Q: What surface does this nanobody cover on its target, the Clp protease adapter ClpS from Rhodobacterales?

Target sequence: MALPLGNTRSMLSNVTLMADRKDNDDNDVGVALDVKPKTKRPPLYKVMILNDDFTPMEFVVMVLERFFGMSHAQSFELMLTVHKKGLAVVGVYSHEIAETKVAQVMDFAQRHQHPLQCTMEKE

Starting binder sequence: QVQLVETGGGLVQAGGSLRLSCVASGGTSSIDLMGWFRQAPGKERDFVAGINLGDGTTYYQDSVKGRFTISRDNAKNTVYLQMNSLKPEDTAVYYCKARLKRDYENYVSSYVWGRGTLVTVSS

Predicted complex (target, then binder):
């Protein structure tokens, strides 16, 4: 079983490799530069809880508190949004962290015999 | 279009049993979950039991666990609710509900309700 790696890296993984580029050779510098690696920002993923009429609202509140760090009041408000709007975004993470969150919620719901669904989508 | 028809409701003495049936027709391959809700006079509809039609996983409200059993007959597109040890507080209109498979581009589930069957449990 693979162990998950650290999961708070979404902001830290955006190290700019070329922050030290010097213009003393400027452009001339031209194209060669692009030695500055094109640091493409890593894509981020929205994690969403989907409304499910077969899952009790109190279970949704518990999921939000346990896996997304929300207070009871925040969780209740977001649960109402899920119920009213059909879904709600509950967090935005790097790909690896989003996958972990979805897996944790889906496993928890399955073990507690609720058909709640959680998914992710590129932002 | 999916349609649901409930049968099996009626009057029964406390401690007795009833079996409800819900027959689905019209596009039944689009259904991924079916179940029962009930509405007592003056109350909102509450979840009772559900079953995933793909893997057979069952879900129960805590107050009916051990007394009610949900089951399916996929060949007949029918879901059953066996209700044993009935109590006066089980008196309600029982509704069958189906969850339809999500459109991949739309995360909101669609649902279909039956028209309900009345269960009266006399003391």
């Amino acid at each position: 079983m693979a162990l998950p790696l650290g999961n708070t890296r979404s902001m830290l993984s955006n190290v700019t490799l070329m922050a030290d580029r010097k213009d003393n050779d400027d452009n001339d510098v031209g194209v060669a530069l692009d030695v500055k690696p094109k640091t493409k920002r890593p894509p981020l993923y929205k994690v969403m809880i989907l409304n499910d009429d077969f899952t009790p609202m109190e279970f949704v509140v518990m999921v939000l508190e346990r896996f997304f760090g929300m207070s009871h009041a925040q969780s209740f408000e977001l649960m109402l949004t899920v119920h009213k709007k059909g879904l709600a975004v509950v967090g935005v993470y790097s790909h690896e962290i989003a996958e972990t969150k979805v897996a944790q919620v889906m496993d928890f719901a399955q073990r507690h015999q609720h058909p709640l669904q959680c998914t992710m989508e590129k932002e | 279009q999916v349609q649901l028809v409930e049968t099996g409701g009626g009057l029964v003495q406390a401690g007795g049993s009833l079996r409800l049936s819900c027959v689905a027709s019209g596009g039944t391959s689009s259904i991924d979950l079916m179940g029962w809700f009930r509405q007592a006079p003056g109350k909102e509809r509450d979840f009772v039991a559900g079953i995933n039609l793909g893997d057979g996983t069952t879900y129960y409200q805590d107050s009916v666990k051990g007394r009610f059993t949900i089951s399916r007959d996929n060949a007949k597109n029918t879901v059953y609710l066996q209700m044993n040890s009935l109590k006066p507080e089980d008196t309600a209109v029982y509704y069958c509900k189906a969850r339809l498979k999500r459109d991949y581009e739309n995360y909101v589930s669609s649902y279909v309700w039956g028209r309900g069957t009345l269960v009266t449990v006399s003391s």

A: It covers two target loops, Asn51 to Phe54 and Gln113 to Gln117, and neighbouring strands bearing Met48, Leu50, Leu87 and Glu121. Numbering is sequential along each chain, not by an antibody scheme. All structures and binding effects here are model predictions, so experiments could disagree.

Q: The binder's Tyr107, in CDR3, lies against target Met48, Leu50, Leu87 and Thr119 and hydrogen-bonds to Glu121. Does Y107L make it stickier?

A: No, it is predicted to be much less sticky, with no reliable pose. Leucine remains hydrophobic but probably lacks the ring's reach, and it cannot hydrogen-bond to Glu121.

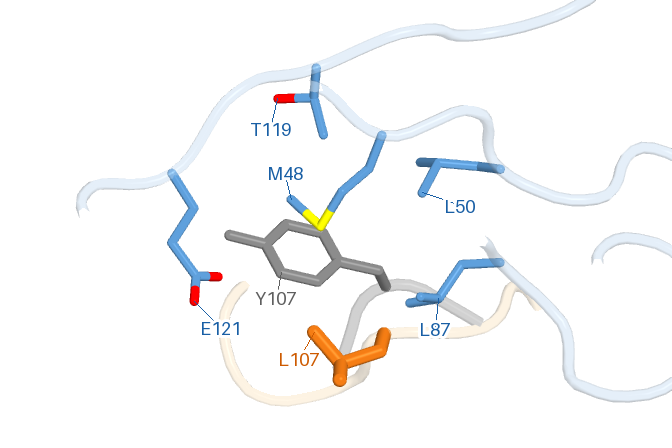
Y107L overlaid on the parent's pose near target Met48, Leu50, Leu87 and Glu121, with the old side chain gray, the new one orange and target residues blue. In every panel, a dashed line is a polar contact in that particular model; the text counts only contacts that most of the models share.

Q: Binder Gly35, in CDR1, grazes target Phe54, while Tyr111, in CDR3, contacts Asp53 and Phe54 and hydrogen-bonds to Asp53's backbone. Does the G35V/Y111V variant lose affinity?

A: Yes, predicted affinity falls sharply, and the pose is uncertain. Crowding at 35 or losing the tyrosine could each be responsible.

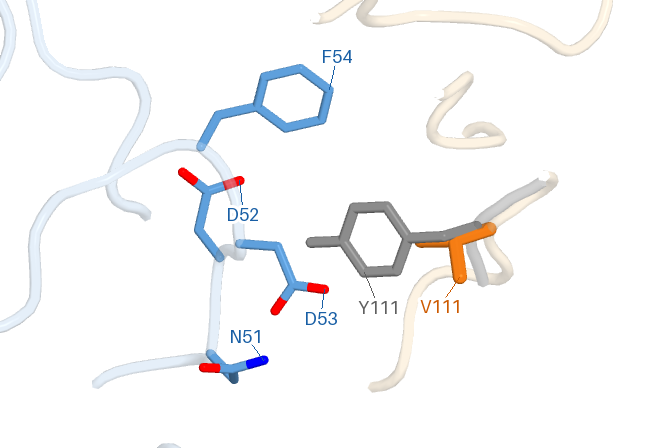
Y111V overlaid on the parent's pose beside target Asp53 and Phe54.

Q: The binder's Val108, in CDR3, rests on target Gly86. Plainly, does V108L help or harm?

A: It harms predicted binding greatly, leaving no dependable pose. Glycine offers only backbone to pack against, so a longer side chain may not fit.

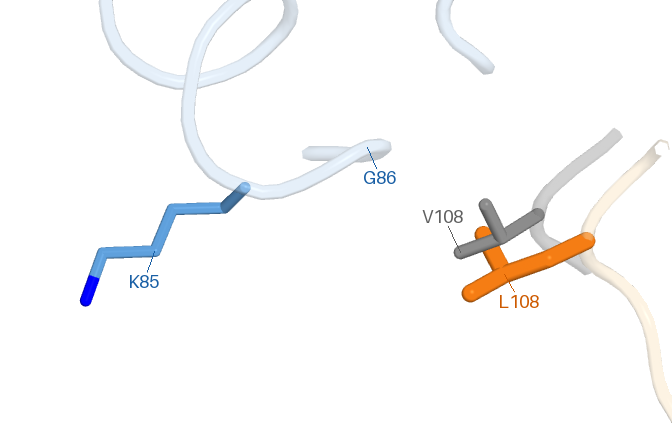
V108L overlaid on the parent's pose beside target Lys85 and Gly86.

Q: Is a candidate with Y107D, replacing the binder tyrosine that spans the hydrophobic strand residues and Glu121, a better binder than the parent?

A: No, it is predicted to be far poorer, with no convincing pose. Aspartate probably suits neither the hydrophobic patch nor the negative charge of Glu121.

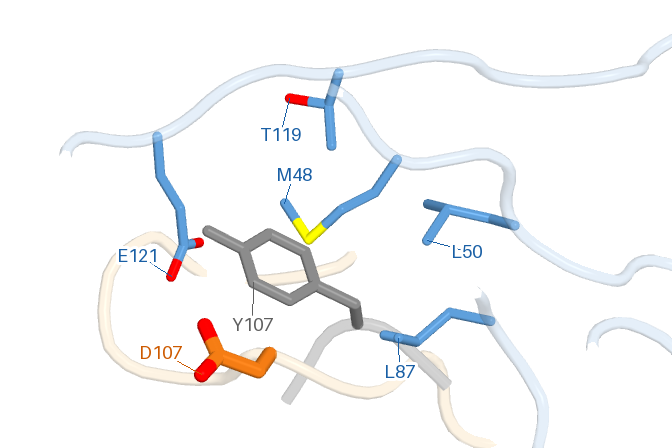
Y107D with target Met48, Leu50, Leu87 and Glu121.

Q: Binder Met34, in CDR1, brushes target Phe54, and Ser109, in CDR3, brushes Asn51. Following M34I/S109A, how does the candidate compare?

A: It is predicted to bind better and becomes the parent. Ile34 still only brushes Phe54, and Ala109 makes no lasting contact. The contacts don't explain the gain, and neither mutation can be credited alone.

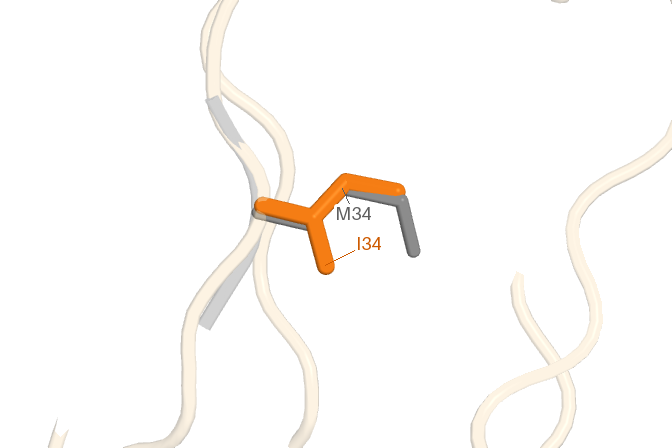
M34I, with no target residue near enough to draw.

Q: The binder's Asp103, in CDR3, has no persistent contact with the target. Does D103T make it stickier?

A: No, it is about equally sticky in the model, so the parent stays. Threonine also stays clear of the target, which may be why the charge matters little.

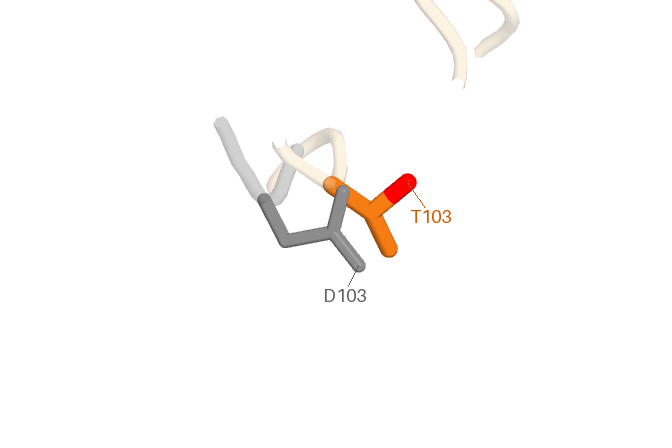
D103T, with no target residue within drawing range.

Q: Binder Tyr59, in CDR2, leans on target Gln113, His114 and Pro115, and Tyr111 holds Asp53 and Phe54. Does Y59R/Y111S lose affinity?

A: Yes, the computed loss is large, and no trustworthy pose emerges. Each target loop loses an aromatic partner, and either loss might suffice.

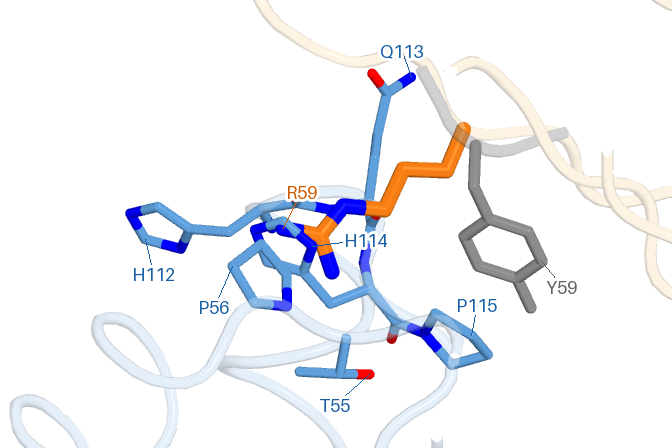
Y59R overlaid on the parent's pose near target Gln113, His114 and Pro115.

Q: Y59K/R99S replaces that same binder Tyr59 along with Arg99, in CDR3, which forms a salt bridge with target Asp52 and a hydrogen bond to Pro115's backbone. Does it help or harm?

A: It harms predicted binding severely, and the pose is unresolved. Lysine may be a poor substitute for a ring against Pro115, but its effect can't be separated from serine's.

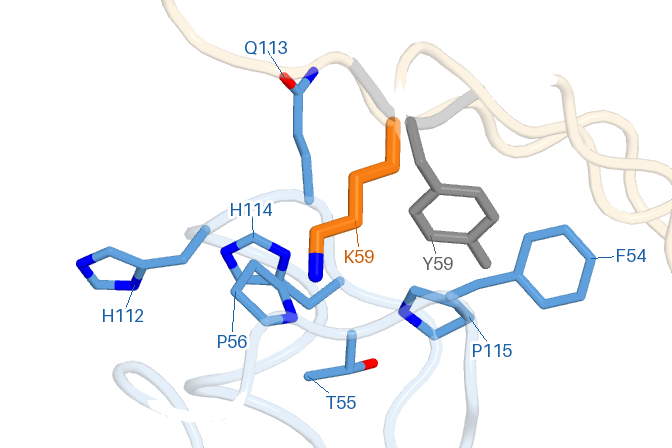
Y59K overlaid on the parent's pose near target Phe54, Gln113, His114 and Pro115.

Q: The binder's Arg102, in CDR3, lies on target Leu50 and hydrogen-bonds to Gln117 and Asn51's backbone. Is the R102S version a better binder?

A: No, it is expected to be much poorer, and cannot be placed reliably. Serine is presumably too short to cover Leu50 or reach those polar partners.

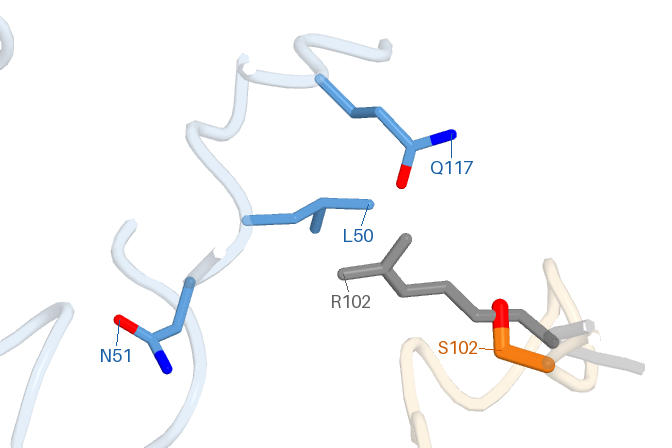
R102S overlaid on the parent's pose beside target Leu50, Asn51 and Gln117.

Q: Binder Tyr104, in CDR3, makes no sustained target contact. Following Y104P, how does binding compare with the parent's?

A: The candidate is predicted to bind better and takes over as parent. The pose shifts, though Pro104 also makes no sustained contact. Proline restricts the backbone and may favor a loop shape that fits, but the contacts don't establish this.

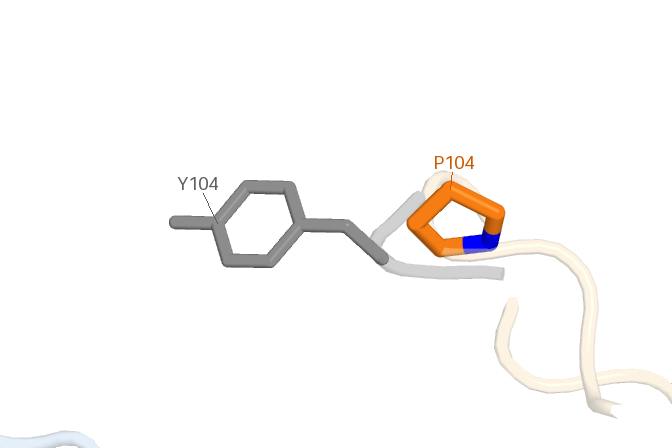
Y104P, with no target residue close enough to show.

Q: The binder's Asn106, in CDR3, only skims target Leu87. Does N106S make it stickier?

A: No, predicted stickiness is about the same, and the mutation is not kept. Serine skims Leu87 too, suggesting a tolerant edge position. Binder Lys65, in the framework, gains contact with target Gln113 without evident benefit.

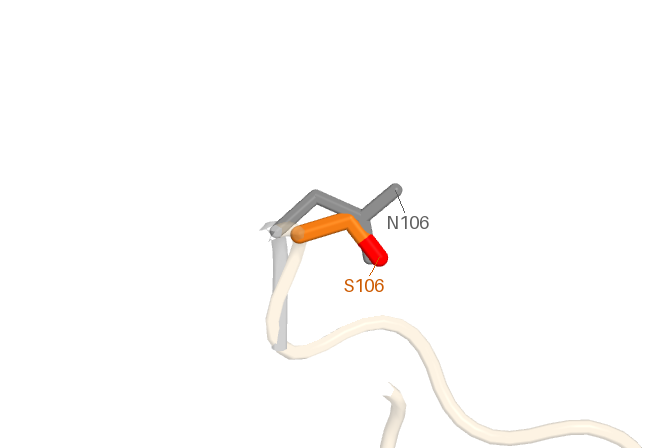
N106S, with no target residue near enough to appear.

Q: Y111G alone removes the binder ring that meets target Asp53 and Phe54 and bonds to Asp53's backbone. Does this variant lose affinity?

A: Yes, a great deal of predicted affinity is lost. Gly111 has no stable contact, the pose moves, and binder Tyr107 leaves target Leu50. Binder Arg99 gains packing against Asp52 and Gln117 without compensating. Tyr111 therefore seems to help seat the whole loop.

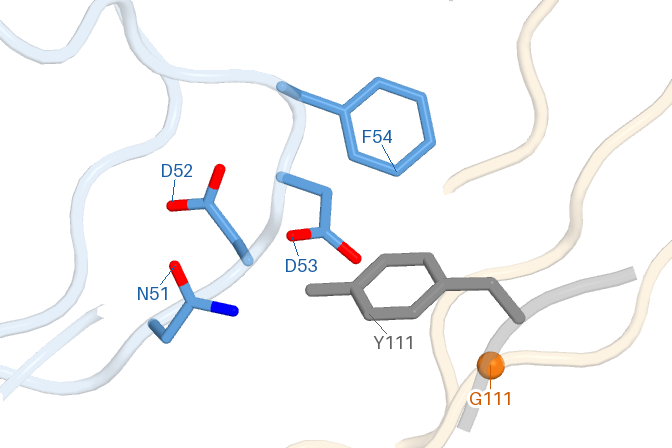
Y111G with target Asn51, Asp52, Asp53 and Phe54.

Q: G35Y/Y111W enlarges both binder Gly35, at the fringe of target Phe54, and Tyr111, against Asp53 and Phe54. Does that help or harm?

A: It does heavy harm in the prediction, with no credible pose. Two larger rings may overcrowd the space around Phe54, though neither is isolated here.

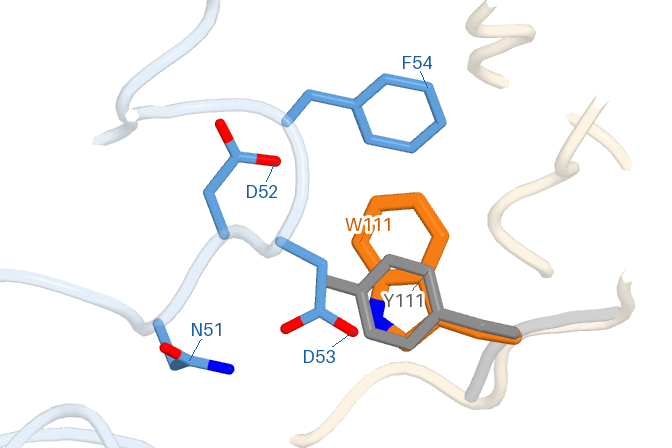
Y111W overlaid on the parent's pose beside target Asp53 and Phe54.

Q: In the current parent, binder Arg99 forms a salt bridge with target Asp52. Is the R99M version a better binder?

A: Yes, it is predicted to be far better, and is the new parent. Met99 packs against Asp52, the pose shifts, and binder framework residue Phe37 gains contact with Asp53. Binder Lys97 and Tyr111 lose their packing on Phe54, and Arg102 loses its bond to Gln117. Methionine may fill the space without the cost of partly burying a charge, although the contact changes alone don't account for so large a gain.

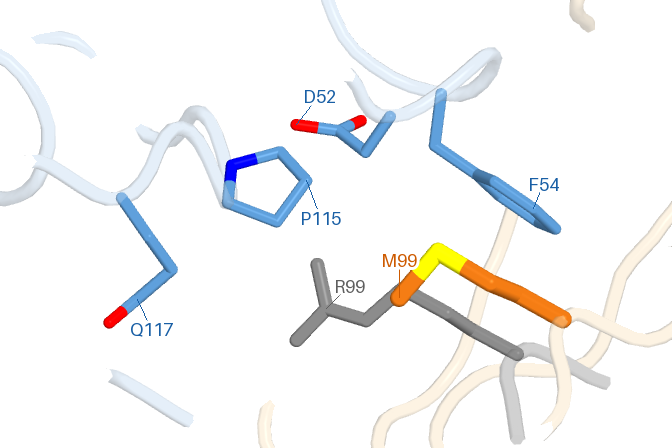
R99M with target Asp52, Phe54, Pro115 and Gln117.

Q: Binder Gly35 just touches target Phe54, and Tyr107 now covers Met48, Leu50 and Leu87 while bonding to Glu121. Following G35Y/Y107R, how does the candidate compare?

A: It is modelled to bind far worse, without a settled pose. Arginine could in principle pair with Glu121, but may cover the hydrophobic patch poorly. Bulk at 35 could also be responsible.

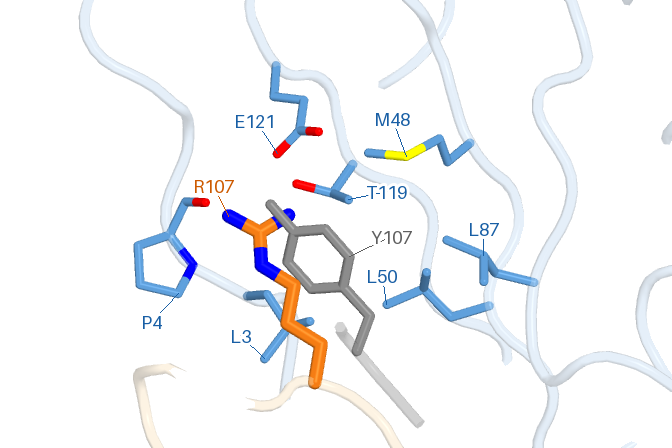
Y107R overlaid on the parent's pose near target Met48, Leu50, Leu87 and Glu121.

Q: Binder Gly50, in CDR2, lightly touches target Phe54, and Tyr59 lies along Gln113, His114 and Pro115. Does G50R/Y59A make it stickier?

A: No, it is predicted to be far less sticky. Arg50 reaches Phe54 and Pro115 and hydrogen-bonds to Gln113's backbone, while Ala59 retains only Gln113. Binder Lys97, Met99 and Tyr111 gain contact with Phe54, but Phe37 leaves Asp53 and Lys65 loses a hydrogen bond to Gln113. The new contacts may not repay losing the ring or accommodating a charge.

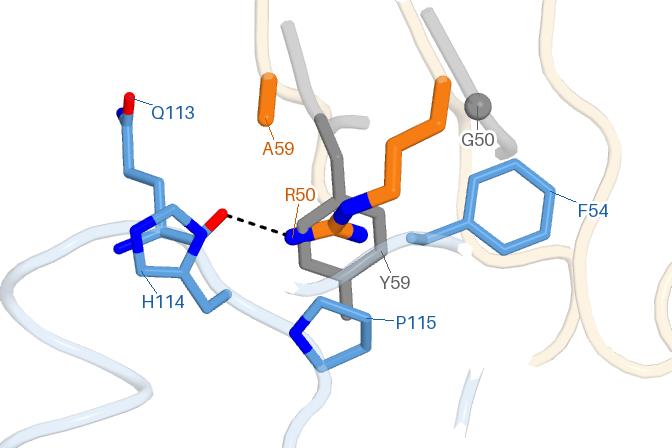
G50R/Y59A with target Phe54, Gln113, His114 and Pro115.

Q: Which design is best overall?

A: The one carrying M34I/S109A/Y104P/R99M. It is predicted to bind far better than the start, with a confidently modelled interface.

Final binder sequence: QVQLVETGGGLVQAGGSLRLSCVASGGTSSIDLIGWFRQAPGKERDFVAGINLGDGTTYYQDSVKGRFTISRDNAKNTVYLQMNSLKPEDTAVYYCKAMLKRDPENYVASYVWGRGTLVTVSS

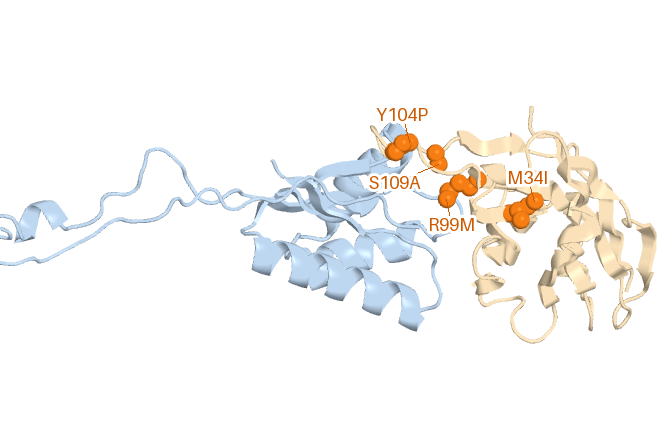
The final complex, with the target pale blue, the binder pale orange and side chains that differ from the start as orange spheres.

Q: What does this target want from a binder?

A: The predictions favor tyrosine at binder position 107, covering the hydrophobic strands and bonding to Glu121, and at 111, against Asp53. They favor long, hydrogen-bonding Arg102 across Leu50 and Asn51, compact Val108, and neutral methionine over arginine at 99, beside Asp52. Binder Leu33, Phe37 and Phe47 surround target Phe54, Lys97 pairs with Asp53, and Lys65 bonds to Gln113, though none of these is varied. Away from direct contact, Pro104 and the Ile34/Ala109 pair are favored, while 103 and 106 tolerate the small polar replacements tried.

The predictions argue against shrinking Tyr107, Tyr111 or Arg102, placing an acid at 107, or lengthening Val108. Replacing Tyr59, which covers Gln113 to Pro115, or enlarging Gly35 or Gly50 also looks risky, although those mutations appear only in pairs.